The starting design was a 93-residue minibinder directed at a DRBM domain-containing protein from Auriculariales.

Target sequence: MTNGIDRGNPSEQYAMLLHNELQRRGCLNALRWDDTPNGVRHAPAWFSICYINNVEYGRCVSLTKQAARNEAARQALRQLGWNV

Starting binder sequence: PTLRIRLFSRDPRSLATALGELAEYLRERDIDFESEGREDPSGSLEILVVVEVEGEDSEESRRELEELAESVAELFRRLQRRGYRFRFEIEVL

Predicted complex (target, then binder):
Amino acid sequence: MTNGIDRGNPSEQYAMLLHNELQRRGCLNALRWDDTPNGVRHAPAWFSICYINNVEYGRCVSLTKQAARNEAARQALRQLGWNV
Amino acid sequence: PTLRIRLFSRDPRSLATALGELAEYLRERDIDFESEGREDPSGSLEILVVVEVEGEDSEESRRELEELAESVAELFRRLQRRGYRFRFEIEVL
């Protein structure tokens, strides 16, 4: 099955890759995100934690929620040993 | 030429504040930048911010980035004096 996102930049795809692999394995319902905005100005920075079965598998701070999730997902894929 | 800014912290709130303040500073001056975050094996969080100046690499463009680097360093020192816990490294390449 082909991932429908073709962005050319892997750091922009890791959250989708993690989502799709969990879905392929029948475990998508195990995925949970904890996203916390921090900052007081026009655009807060984001701290995101990736949980799989309530175990932390990644975390990151970034300027957007999607960027923080993507890096946390990269960490999760690395810890799980999933080649995506 | 390129300005590279690295931020390091074990405290995600301090790191997010430093990153957010840097982003606001650059955006107010209409300076484009890219950012990338990651965690190193020690559990510390790291962010890399990169500013590239369009045009040729010249003494004037390098001086502009050095002046920006000094301003960013002062911004970060002010945050550190307010108690935010992070480290930074700034380099013009």

The binder lay with its first helix across the target's β-sheet and adjoining loops. From this helix, Pro12 met target Phe47, Leu15 met Val61, Ala16 met Asn38, Leu19 rested against Ala45, Ser62 and Leu63, and Ala23 also reached Leu63. Binder Phe33, in a loop, adjoined target Leu63, while Leu45 and Ile47 on strand 3 contacted target Arg59 and Val61, respectively.

All structures and effects on binding described here were computed, not measured. Each design was compared with the best one so far, the incumbent.

## Design 1

The binder with L19A/F33M was predicted to be a comparable hit to the incumbent. Ala19 only grazed target Ala45 and Leu63, where leucine had made full contact, and Met33 took over from phenylalanine against Leu63. Binder Ala16 gained contact with target Ala45, which may have offset the smaller side chain. Neither replacement was kept.

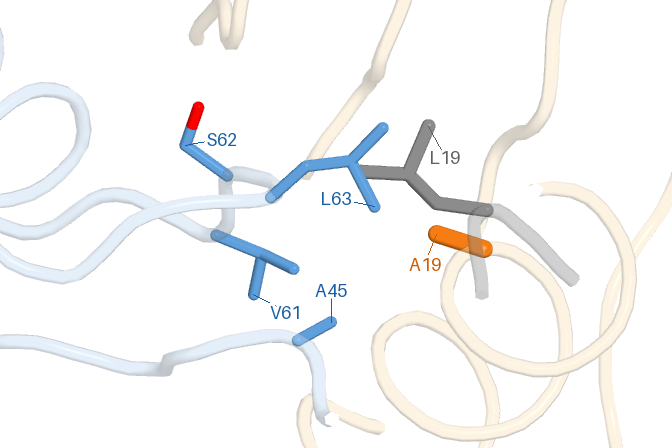
L19A near target Ala45, Val61, Ser62 and Leu63, with the old side chain in gray, the new one in orange and target residues in blue. Here and below, any dashes link polar atoms that lie close in one sampled model; the text goes by what most predictions agree on, which may be fewer bonds.

## Design 2

The complex bearing L19V/G37N was likely looser than the incumbent's. The binder could not be placed reliably, so new contacts were unknown. Valine is shorter than leucine and less suited to a helix, while asparagine added bulk where Gly37, on strand 2, had skimmed target Cys60, Val61 and Glu71. Either could have been responsible.

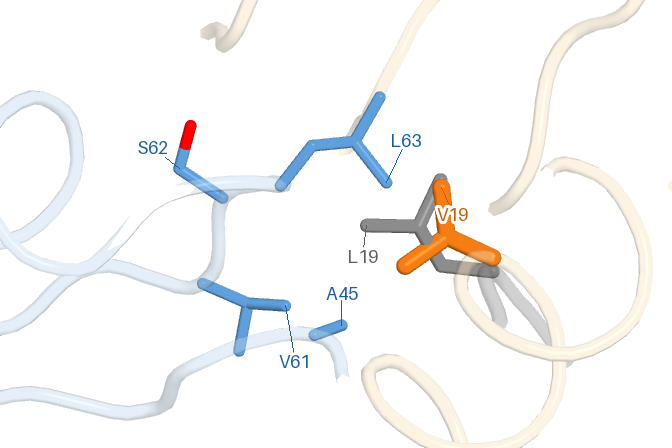
L19V near target Ala45, Val61, Ser62 and Leu63.

## Design 3

The binder with R27V/G37L was predicted to underperform the incumbent by a wide margin, and its position was uncertain. Arg27, in helix 1, had only brushed target Ala43 and Leu63. Leucine may have crowded the target strand beside Gly37, although the two replacements were not separated.

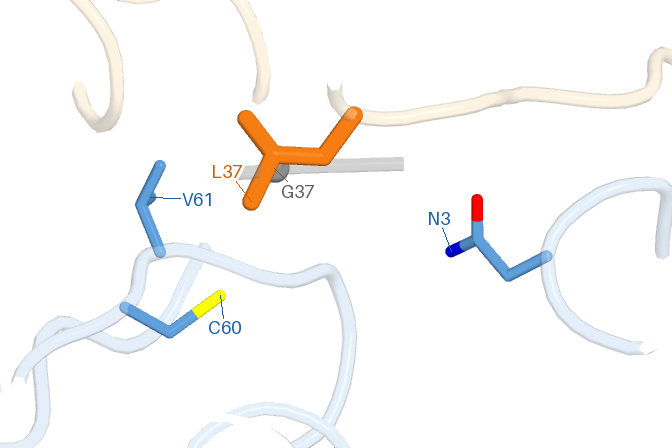
G37L near target Asn3, Cys60 and Val61.

## Design 4

R38Y/I47H gave a hit predicted to be comparable to the incumbent. On strand 2, Tyr38 stayed as marginal to target Cys60 and Glu71 as arginine had been. His47 exchanged isoleucine's nonpolar contact with target Val61 for a hydrogen bond to its backbone and a contact with Ser62, and binder Glu24 came against target His42. The exchange appeared roughly even and was not retained.

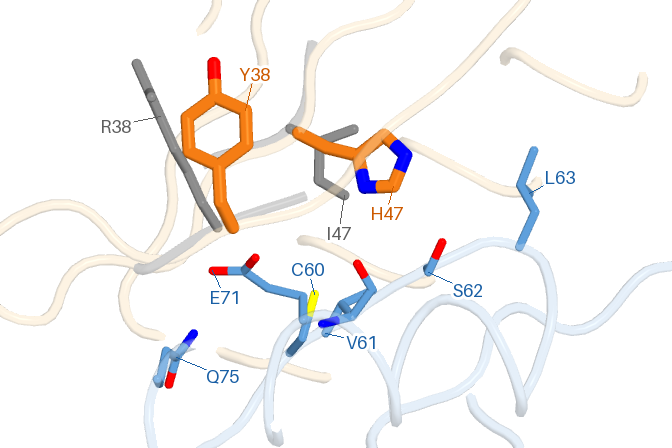
R38Y/I47H near target Cys60, Val61, Ser62, Leu63 and Glu71.

## Design 5

With A16E, the modelled complex was likely much looser than the incumbent's. No dependable binding arrangement emerged. Ala16 had faced target Asn38 at close range, so a longer, charged side chain probably lacked room or could not be buried favorably.

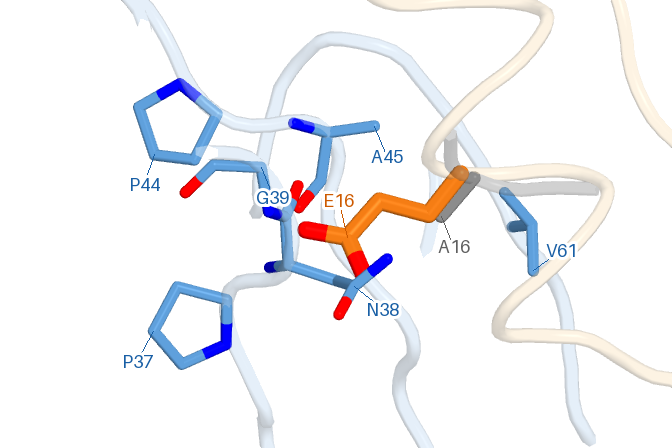
A16E laid onto the earlier design's pose, near target Pro37, Asn38, Ala45 and Val61.

## Design 6

The binder with R13E/S35R was expected to underperform the incumbent, and its placement was unresolved. Arg13 in helix 1 had lightly touched target Asn38, and Ser35 on strand 2 had lightly touched Leu63. One replacement reversed a charge and the other put a large cation near a nonpolar residue, but such faint original contacts did not explain the loss.

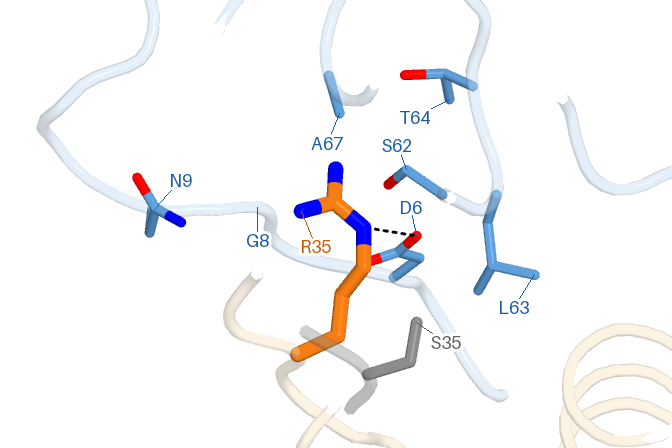
S35R near target Asp6, Ser62, Leu63 and Thr64.

## Design 7

L45F gave a weaker predicted hit than the incumbent. The model no longer settled on a binding position. Leu45 had lain against target Arg59, and although aromatic rings can stack with arginine, this site on strand 3 seemed to suit the smaller, more adaptable leucine.

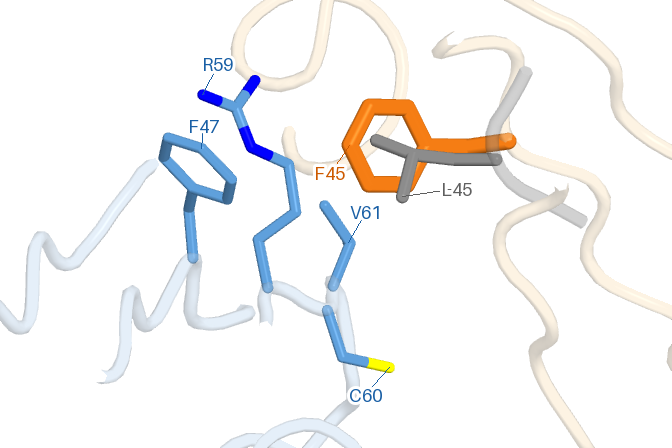
L45F near target Phe47, Arg59, Cys60 and Val61.

## Design 8

The complex bearing L19M/G37I/R38H was likely far looser than the incumbent's, with no trustworthy geometry. Methionine altered the helix contact with target Ala45, Ser62 and Leu63, while the other two replacements lay beside target Cys60 and Glu71. This was another loss involving a larger residue at position 37, though the cause was not isolated.

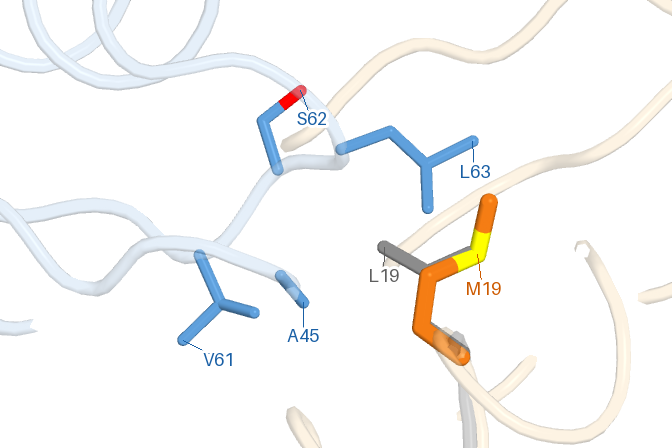
L19M laid onto the earlier design's pose, near target Ala45, Val61, Ser62 and Leu63.

## Design 9

The binder with P12G/E34T was predicted to outbind the incumbent. Gly12 kept only a light touch on target Phe47, where proline had sat firmly, and also grazed Val61. On strand 2, Thr34 reached target Met1, whereas glutamate had had no steady partner. Binder Arg13 gained contact with target Thr36, and Ala16 with Ala45. Removing the proline ring may have let the helix settle differently, but the credit belonged to the pair. This design became the incumbent.

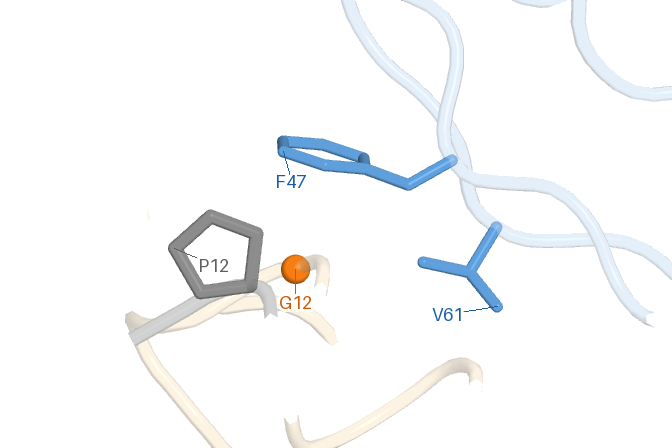
P12G near target Phe47 and Val61.

## Design 10

L19I was predicted to give a weaker hit than the incumbent. Ile19 kept target Leu63 but lost Ala45 and Ser62, while binder Ala23 lay against Leu63. Since alanine had been tolerated here alongside F33M, lost contact alone was an incomplete explanation. Branching next to the backbone, which valine shares, may have fitted this helical site poorly.

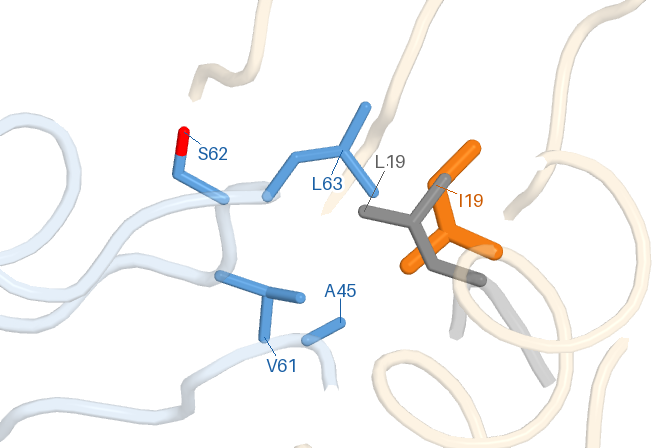
L19I near target Ala45, Val61, Ser62 and Leu63.

## Design 11

With E24Y, the modelled complex was likely much tighter than the incumbent's. Glu24, in helix 1, had contacted target His42, and tyrosine covered both His42 and Ala43. Binder Glu21 gained a hydrogen bond to His42, the Ala16 backbone gained one to target Asn38, and Ala23 met Leu63, although Leu19 left Ala45. The broad ring probably seated the helix against this target loop, helping the hydrogen bonds to form. The replacement was carried forward in the new incumbent.

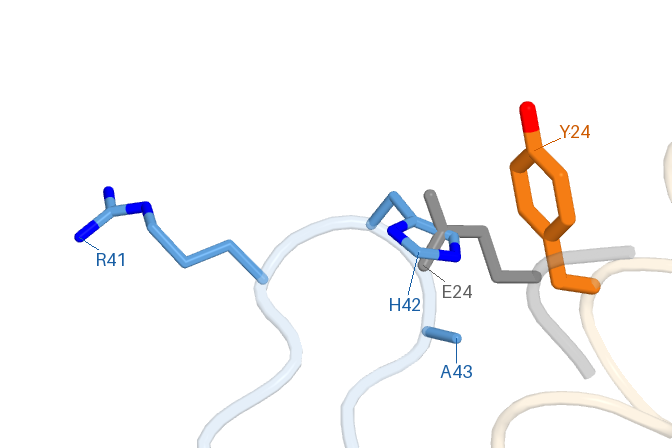
E24Y near target Arg41, His42 and Ala43.

## Design 12

The binder with L19F/Y24F was expected to fall far short of the incumbent. Both phenylalanines kept their predecessors' target partners, Ser62 and Leu63 for position 19 and His42 and Ala43 for position 24. However, the binder shifted. Ala16 lost its backbone hydrogen bond to target Asn38 and instead leaned on Asn38 and Val61, while Thr17 bonded to the backbone of target Gly39. Either extra bulk at position 19 or the missing hydroxyl at 24 could have displaced the helix.

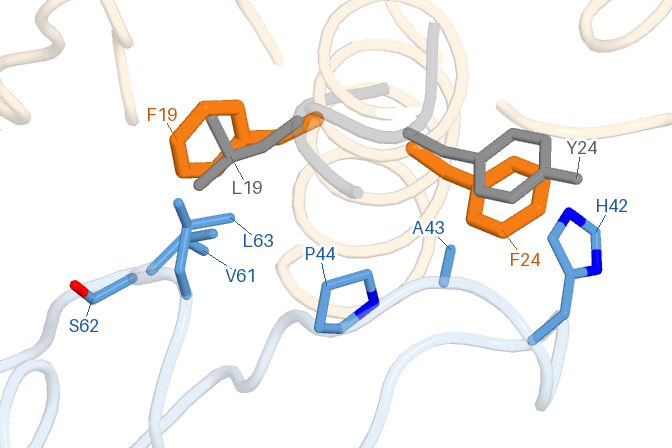
L19F/Y24F near target His42, Ala43, Ser62 and Leu63.

## Design 13

A16L/R27N/L45Q gave a much weaker predicted hit than the incumbent. Leu16 kept alanine's contacts with target Ala45 and Trp46 and pressed against Thr36 and Asn38, but the backbone hydrogen bond disappeared. Asn27 bonded to the backbone of target Asn3, whereas arginine had grazed Leu63. Polar Gln45 gave up leucine's contacts with target Phe47 and Arg59. The binder moved, drawing Ala23 off target Leu63 and Tyr24 off Ala43. Crowding at position 16 and lost nonpolar contact at 45 were both plausible causes.

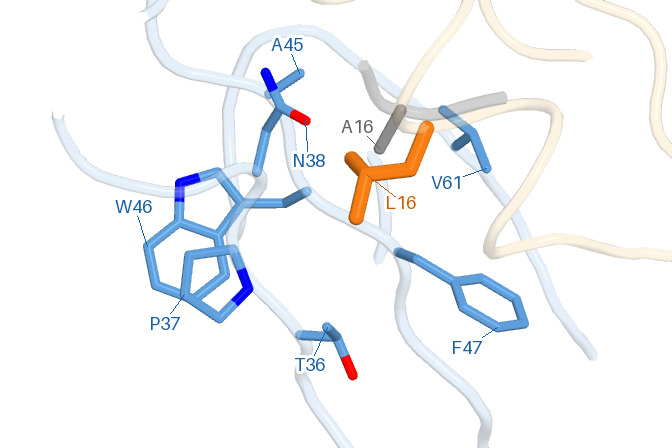
A16L near target Thr36, Asn38, Ala45 and Trp46.

## Design 14

The complex bearing G37R/E39W was likely far looser than the incumbent's. Arg37 lay against target Cys60, Val61, Ser62 and Glu71 and hydrogen-bonded to Ser62. Also on strand 2, Trp39 met target Gln75 and removed a negative charge that had been close to target Glu56. Yet the binder shifted, breaking the hydrogen bonds from Ala16 to target Asn38 and from Glu21 to His42. The bulky side chains apparently gained local contact at the expense of the helix's seating.

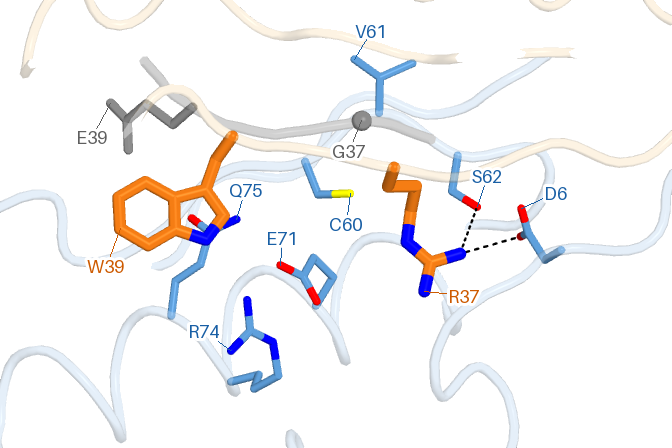
G37R/E39W near target Cys60, Val61, Ser62, Glu71 and Gln75.

## Design 15

The binder with L15H/E21D/R38A was predicted to underperform the incumbent greatly. His15 still met target Val61, though with a more polar side chain. Asp21, perhaps too short, lost glutamate's hydrogen bond to target His42 and its contact with Ala43. Position 38 had no steady partner before or after. The binder again moved, Ala16 lost its bond to target Asn38, and Tyr24 left Ala43. No single replacement could be blamed.

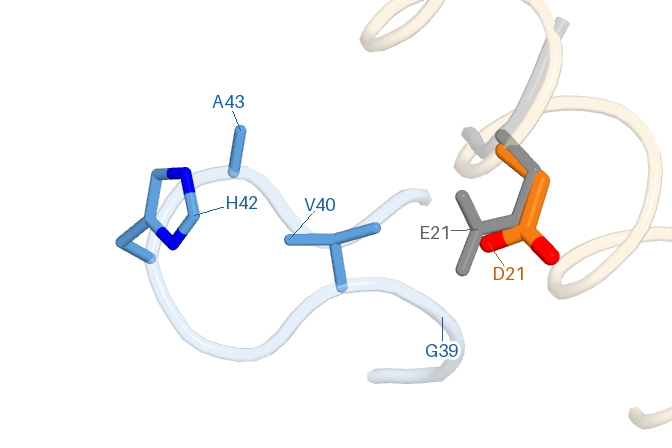
E21D near target Val40, His42 and Ala43.

## Design 16

T17I/E39L/F76L gave a stronger predicted hit than the incumbent. In helix 1, Ile17 rested firmly on target Asn38, which threonine had only brushed along with Val40. Leu39 removed the like-charge pairing with target Glu56 and lay against Arg59 and Gln75, whose side chains both offer nonpolar stretches. Position 76, in helix 2, had no steady target contact with either residue. Closer packing and relief of repulsion probably helped, although their shares were unknown. All three replacements were kept.

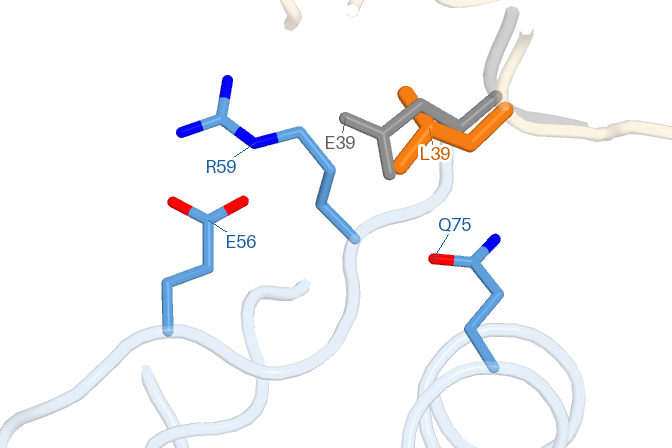
E39L near target Glu56, Arg59 and Gln75.

## The resulting interface

Design 16 was the best overall, carrying P12G/T17I/E24Y/E34T/E39L/F76L. It was predicted to bind far better than the starting design, and its interface was modelled with confidence.

Final binder sequence: PTLRIRLFSRDGRSLAIALGELAYYLRERDIDFTSEGRLDPSGSLEILVVVEVEGEDSEESRRELEELAESVAELLRRLQRRGYRFRFEIEVL

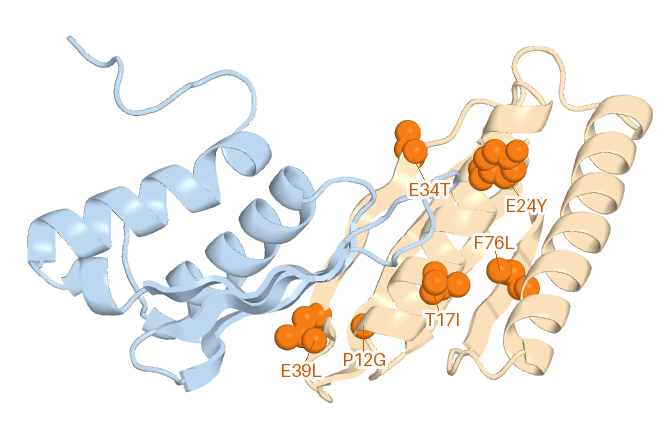
The whole final complex, with the target in pale blue, the binder in pale orange and side chains that differ from the start as orange spheres.

The predictions favored a largely nonpolar face over target Val61, Ser62 and Leu63, supplied by binder Leu15, Leu19, Ala23, Phe33 and Ile47. Leucine at position 45 covered target Phe47, Arg59 and Cys60, and leucine at 39 offered an uncharged partner for Arg59 and Gln75.

Along the target's Asn38 to Ala45 loop, the predictions favored a small residue at binder position 16, with its backbone bonded to Asn38, and a nonpolar neighbor at 17. They also favored glutamate at 21, long enough to reach His42, and tyrosine at 24 over His42 and Ala43. That tyrosine was the only improvement traced to a single replacement.

The clearest changes to avoid were glutamate at position 16, isoleucine at 19 and phenylalanine at 45, each unfavorable alone. Every design that enlarged Gly37 also fared worse, though always with other replacements present. Overall, the predictions favored side chains that added contact while leaving helix 1 seated, since new contacts did not rescue any design in which the binder shifted and lost its hydrogen bond to target Asn38.